# Reshaping a minibinder's interface with an ArsR family regulator

The target is an ArsR family transcriptional regulator from Nitrosomonadales: MTYAEEIAASRRLAILLALYFAPGYTLNRAALRHQVEMTGYVTSADKMASEIAWLAEMELVEPLELDAVRLTARGEDVALGRSQTPGVRRPSPGETNGTR

The starting minibinder is: MKFFRLIRKYKKEYETPDLKVEMAALFIENKNTLVFNFKVIYNGKLFLTASYYYNISDGSFSSIKSYSKDEKKLLEKIIKIRKKLIKEYLKEN

In silico complex, binder last:
């Protein structure tokens, strides 16, 4: 796996986890982008759009009206490490349990 | 990967037969910032999402553009509910 692929896989996990911790698993794309960037993944608007499209094709997220995005049940399983999707990094134990 | 370091599953709701306001809070440790994320359902449909960032170091709030349907009176009510929910969080935490 190349460095670029590792970065993309980690960014995708960050997207899923941001949605997991959001109310009703839902954020608008601007808020999602900002929160992902705060975790360390500089992400242009075009890049966020392409990643959302990829995740939606994999049925891990669902685009909604009002520029919102929602995590699916399948996306929740991947975010929490209950299942695995090639192209998304698996979470570490500290990333999912909502501690401190 | 560096994350949502203190990710507290804090949820608060305001609900009437036609309006549901959900808030979740998370903490981004390396930015010393609380994030309050809001989802509003009106008459069973998504009405608004909004995010507010509270910088603990200087006490400032900032926001990212919210998206909503056009309902001025409802938006004013939602702003009051958001302030109430944030205040309750800060009192409890």
């Amino acid at each position: 796996m190349t460095y670029a692929e590792e970065i993309a896989a980690s960014r995708r996990l960050a997207i899923l986890l941001a949605l997991y911790f959001a109310p009703g698993y839902t954020l608008n794309r601007a808020a999602l982008r900002h929160q992902v960037e705060m975790t360390g993944y500089v992400t242009s608007a075009d890049k966020m759009a392409s990643e959302i499209a990829w995740l939606a094709e994999m049925e891990l997220v669902e685009p909604l009206e009002l520029d919102a995005v929602r995590l699916t049940a399948r996306g929740e399983d991947v975010a929490l490490g209950r299942s695995q999707t090639p192209g998304v990094r698996r979470p570490s134990p500290g990333e999912t349990n909502g501690t401190r | 990967m560096k994350f949502f370091r203190l990710i507290r599953k804090y949820k608060k709701e305001y609900e009437t037969p036609d309006l549901k306001v959900e808030m979740a809070a998370l903490f981004i440790e390396n930015k010393n910032t609380l994030v309050f994320n809001f989802k509003v359902i009106y008459n069973g449909k998504l009405f608004l999402t909004a995010s507010y960032y509270y910088n603990i170091s200087d006490g400032s709030f900032s926001s990212i553009k919210s998206y909503s349907k056009d309902e001025k009176k409802l938006l004013e009510k939602i702003i009051k509910i958001r302030k109430k929910l944030i205040k309750e969080y800060l009192k409890e935490n």

The site combines helical target residues, including Leu17, Ala18, Phe21, His34, Gln35, Met38 and Thr39, with strands and loops around Pro23, Asn28 and Leu66. The binder meets it with four strands and their adjoining loops. Every structure and effect described here comes from computation, not measurement. Each round mutates the current lead, initially the starting design, and is compared with it.

## The N-terminal end and central strands

Round 1 changes Leu6 to Lys, Ile7 to Pro and Glu22 to Ile. In silico, affinity declines steeply. These strand residues had little or no target contact, yet the variant cannot be placed reliably. Proline lacks the backbone NH that strands use for pairing, so it may disturb the binder's fold.

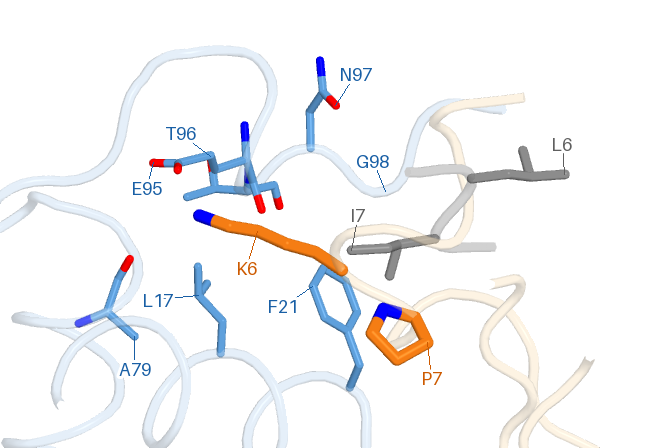
Ile7 to Pro and Leu6 to Lys, overlaid on the earlier pose near target Leu17, Phe21 and Gly98, with old side chains gray, new ones orange and target residues blue. Dashes in these pictures mark polar contacts in a single prediction; the text counts only contacts that most of the models share.

In round 2, Phe3 to Gln, Ile7 to Leu and Asn37 to Gln should leave affinity about the same. On strand 3, Gln37 preserves Asn37's contacts with target Pro23 and Leu27 and its hydrogen bond to Gln35, suggesting that either amide fits. Gln3 loses target Glu95, while Leu7 stays peripheral.

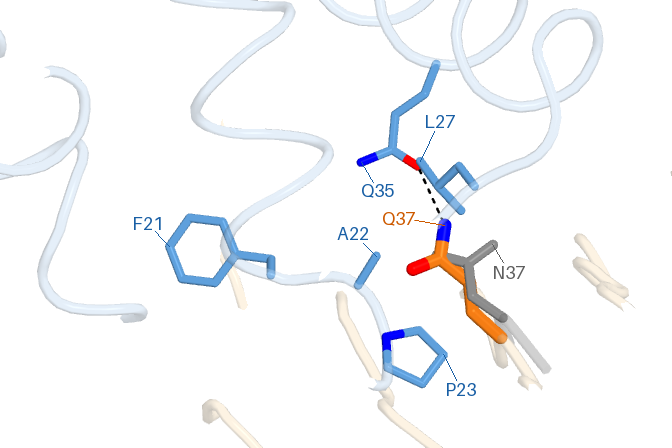
Asn37 to Gln beside target Pro23, Leu27 and Gln35.

Round 3 applies Phe4 to Gly, Leu6 to Met and Ile7 to Lys, a set predicted to be binding-neutral. The loop residue Phe4 had covered target Leu17, Ala18 and Thr39, which glycine cannot do. Binder Phe3 now reaches Ala18 and Met6 grazes Thr39, perhaps compensating.

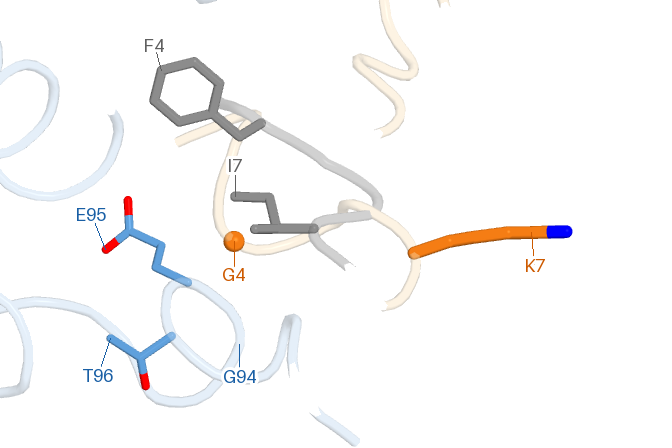
Phe4 to Gly and Ile7 to Lys near target Gly94, Glu95 and Thr96, with the old binder overlaid on the new pose.

## Strands 3 and 4

With Asn37 to Arg and Leu46 to Glu in round 4, the binder is predicted to bind far less readily. No dependable pose emerges. Arginine may be too large for the space by target Pro23, Leu27 and Gln35. On strand 4, glutamate puts negative charge where leucine lay against target Glu65 and Leu66. Either could be responsible.

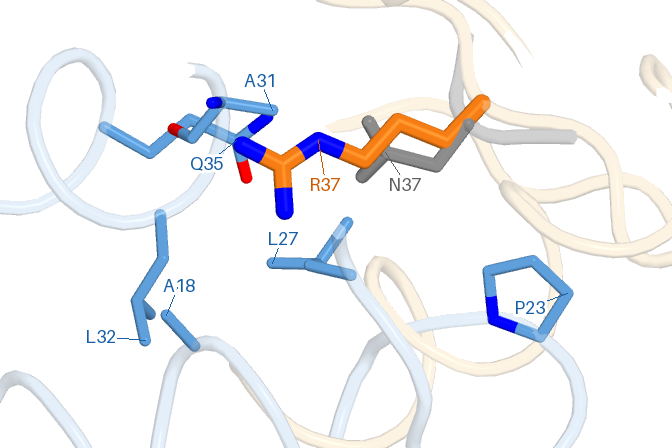
Asn37 to Arg, overlaid on the earlier pose among target Pro23, Leu27 and Gln35.

Under round 5's Phe3 to Tyr and Leu46 to Tyr, the modelled interaction is disfavored. Tyr46 keeps target Glu65 and Leu66 and adds Ala68, but Tyr3 loses Glu95. Binder Lys65 and Tyr67 also let go of target Asn28, although they did so in round 3 too, so the contacts leave the decline unexplained.

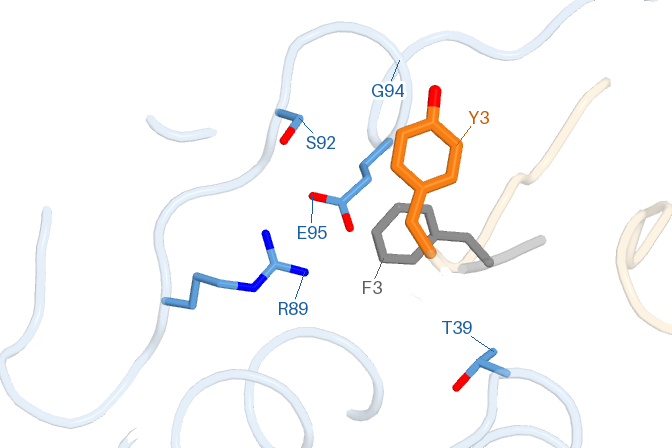
Phe3 to Tyr near target Thr39, Arg89 and Glu95.

## The first loop and strand

Round 6 takes Leu6 to Met and Ile7 to Lys, and computed affinity is on par with the current lead. Met6 reaches target Phe21, where leucine had no steady partner, and Lys7 only skims Asn97. An added hydrophobic contact does not guarantee a gain.

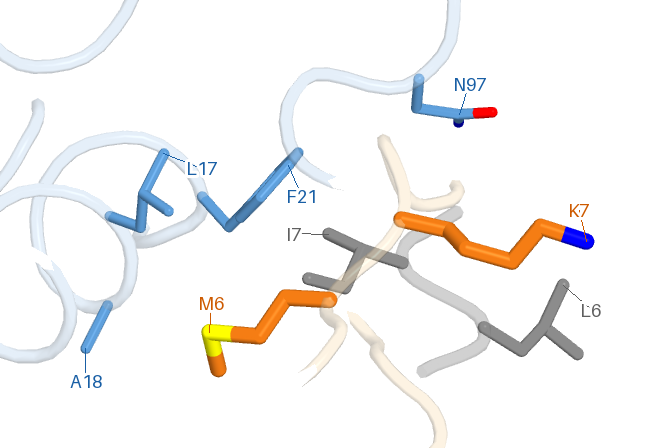
Leu6 to Met and Ile7 to Lys near target Leu17, Ala18, Phe21 and Asn97, with the old binder overlaid on the new pose.

In round 7, Lys2 to Met and Leu6 to Arg should not appreciably alter affinity in silico. Met2 brushes target Thr39 and Tyr41, and Arg6 brushes Asn97. Position 6 is little engaged in the current lead, which may be why it accepts a charge.

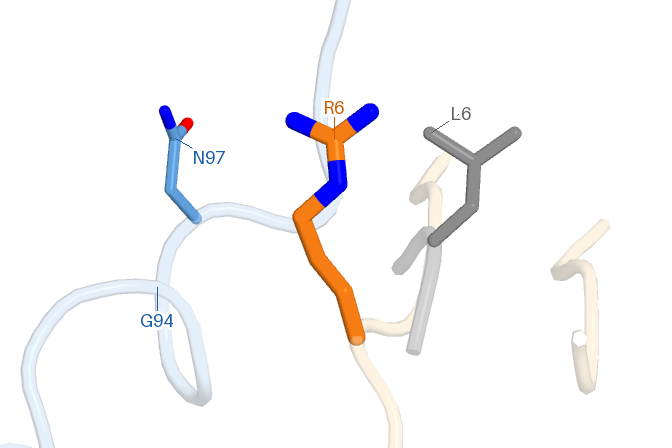
Leu6 to Arg near target Gly94 and Asn97, with the old binder overlaid on the new pose.

Round 8 applies Phe4 to Ala and Asn30 to Asp, which are modelled as binding-neutral. Ala4 retains only a faint contact with target Thr39, and the loop residue Asp30 loses a marginal one with Met38. As in round 3, the Phe4 ring appears dispensable.

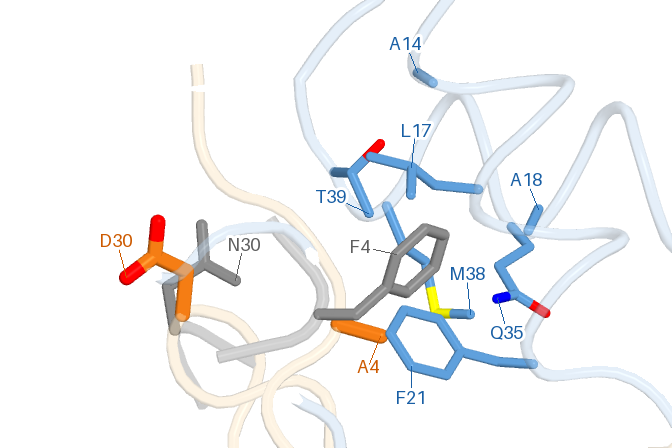
Phe4 to Ala and Asn30 to Asp near target Leu17, Ala18, Met38 and Thr39.

With Phe4 to Lys, Arg8 to Leu and Ile64 to Leu in round 9, the binder is predicted to bind more readily. Lys4 forms a backbone hydrogen bond with target Thr39. Leu8 rests against Phe21 and bonds through its backbone to Gly98 and Thr99, whereas arginine only grazed Gly98. The loop residue Leu64 keeps target His34 but gives up Ala30 and Ala31.

Meanwhile, binder Leu6 settles onto target Ala18 and Thr39, and binder Leu26 onto Phe21. Strand residues now cover this largely nonpolar patch, a plausible source of the gain, though no mutation is isolated. This variant becomes the current lead.

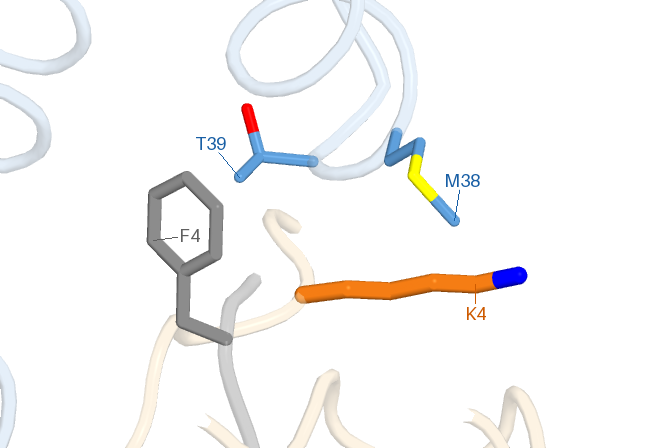
Phe4 to Lys beside target Met38 and Thr39, with the old binder overlaid on the new pose.

Under round 10's Leu6 to Met and Ala24 to His, the modelled interaction is favored. The longer, flexible Met6 keeps target Ala18, Phe21 and Thr39 and extends to Leu17. On strand 2, His24 hydrogen-bonds to the backbone of Phe21 and lies against Ala22 and Pro23, which alanine scarcely reached. Either or both may help, and both are carried forward into the new current lead.

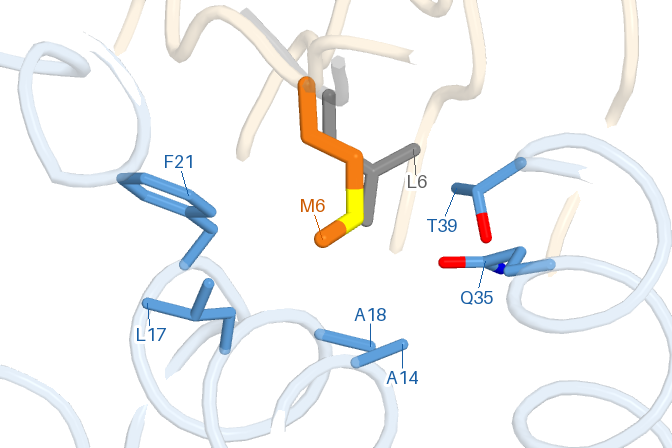
Leu6 to Met among target Leu17, Ala18, Phe21 and Thr39.

Round 11 changes Met6 to Gly, Ile28 to Val and Leu64 to Ile. In silico, affinity falls sharply. The pose shifts, and Gly6 loses everything methionine touched. Val28 still meets target Met38, and Ile64 regains Ala30 and Ala31, making the uncovered patch the likeliest cause.

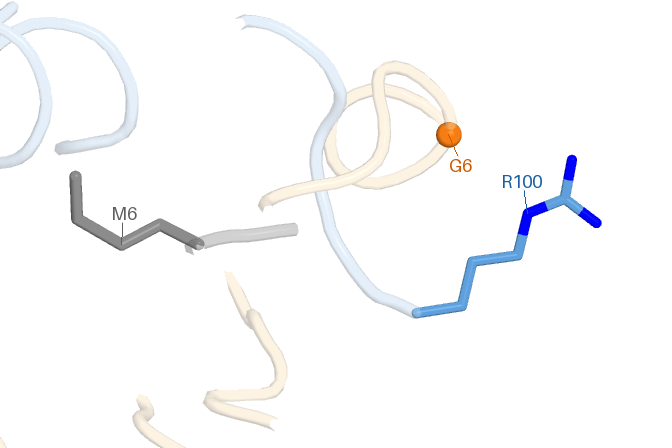
Met6 to Gly with target Arg100, the old binder overlaid on the new pose.

## Around target Gln35

In round 12, Tyr10 to Ile, Asn37 to Ser and Lys69 to Trp should greatly lower computed affinity. Ser37 keeps target Pro23 but loses Leu27 and the hydrogen bond to Gln35, probably because it is too short. Trp69 also loses lysine's loop contact with target Leu66. Position 10 has no steady partner before or after.

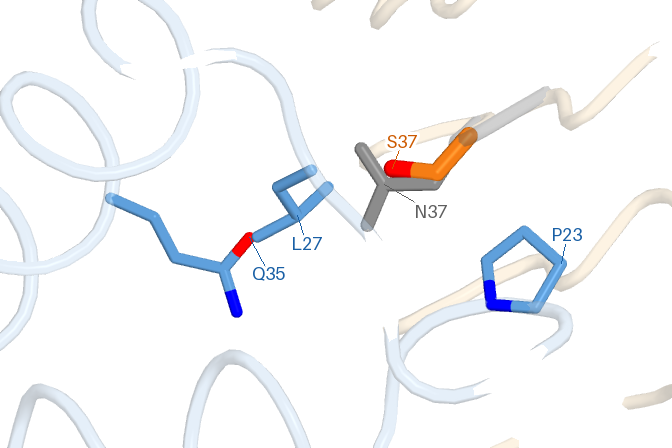
Asn37 to Ser beside target Pro23, Leu27 and Gln35.

Round 13 applies Val35 to Tyr, Phe38 to Leu and Phe47 to Leu, which are predicted to strongly disfavor binding. The complex cannot be modelled with confidence. Binder Val35 sat against target Gln35 and Met38, where tyrosine may not fit. The phenylalanines hardly reached the target, but could support the binder's fold.

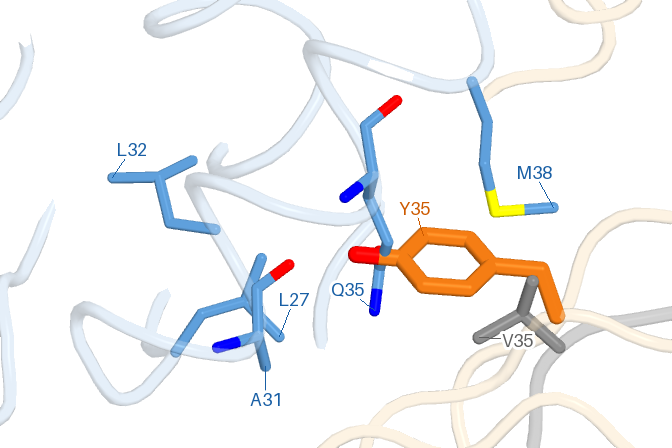
Val35 to Tyr, overlaid on the earlier pose near target Leu27, Gln35 and Met38.

With Phe3 to Ile and Val35 to Ile in round 14, the binder is expected to bind much as before. Ile35 keeps valine's partners, suggesting room for a modestly larger branched side chain. Ile3 adds target Leu13, Ala14 and Thr39 and a backbone hydrogen bond to Glu95, without evident benefit.

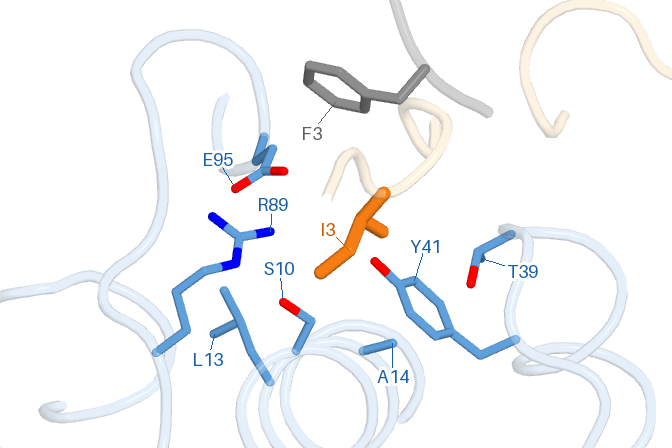
Phe3 to Ile near target Leu13, Ala14, Thr39 and Glu95, with the old binder overlaid on the new pose.

## The flanks of the sheet

Under round 15's Ile7 to Lys and Leu64 to Ile, the modelled interaction is disfavored. Lys7 loses only a glancing contact with target Gly98. Ile64 adds Ala30 and Ala31, but binder Thr33 loses target Met38, and binder Val35 and Tyr53 lose contacts with Gln35. Since Lys7 was tolerated earlier, Ile64 may be unsettling the sheet's fit.

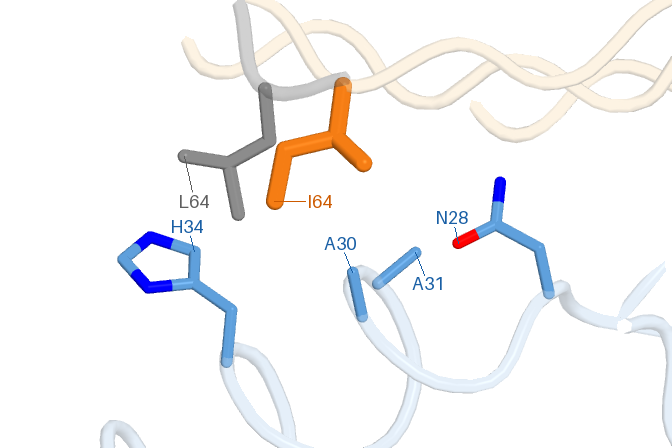
Leu64 to Ile beside target Ala30, Ala31 and His34.

Round 16 changes Phe3 to Ile, Met6 to Lys and Lys39 to Leu. In silico, affinity declines. Leu39, on strand 3, keeps target Pro23 and Thr26 and removes a positive charge near Arg70, which ought to help. However, Ile3 and Lys6 lack steady contacts, and binder Leu8 leaves target Phe21. Lysine probably suits this now-engaged nonpolar patch poorly.

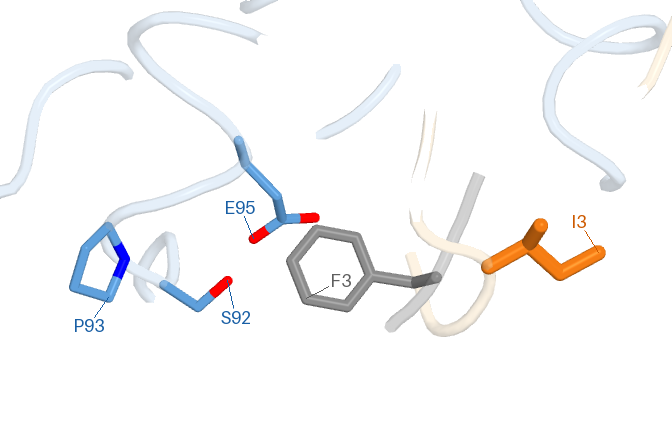
Phe3 to Ile near target Ser92, Pro93 and Glu95.

In round 17, Ile7 to Val, Leu8 to Asn and Glu22 to His should lower predicted affinity drastically. No trustworthy pose results. Positions 7 and 22 were peripheral, while Leu8 lay against target Phe21. Polar asparagine may forfeit that contact, though effects on the fold remain possible.

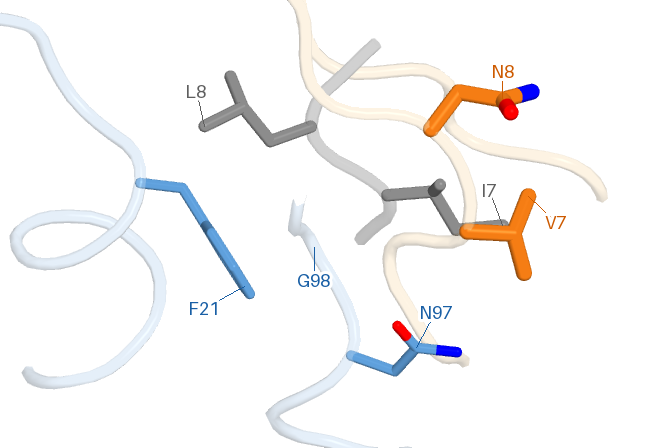
Leu8 to Asn and Ile7 to Val, overlaid on the earlier pose near target Phe21, Asn97 and Gly98.

## The assembled interface

The best design is the round 10 variant: MKFKRMILKYKKEYETPDLKVEMHALFIENKNTLVFNFKVIYNGKLFLTASYYYNISDGSFSSLKSYSKDEKKLLEKIIKIRKKLIKEYLKEN

It differs from the start at Lys4, Met6, Leu8, His24 and Leu64. Its interface is modelled with confidence, and it is predicted to bind far better than the starting design.

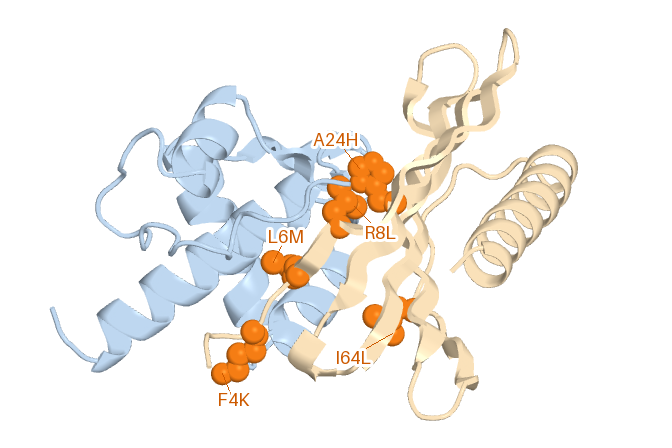
The final complex, with the target pale blue, the binder pale orange and the changed side chains as orange spheres.

The predictions favor hydrophobic cover over target Leu17, Ala18 and Phe21, supplied by binder Met6, Leu8 and Leu26, with His24 bonding to the target backbone alongside. Around target Gln35 and Met38, they favor valine or isoleucine at binder position 35 and an amide at 37. Binder Ile28, Thr49, Ser51, Tyr53 and Tyr67 add packing and hydrogen bonds, and leucine appears suitable at 46 and 64.

Because mutations always came in combination, the cautions are inferences. The predictions argue against proline in strand 1, glycine or lysine at 6 once it engages the patch, asparagine at 8, tyrosine at 35, serine or arginine at 37, and glutamate or tyrosine at 46.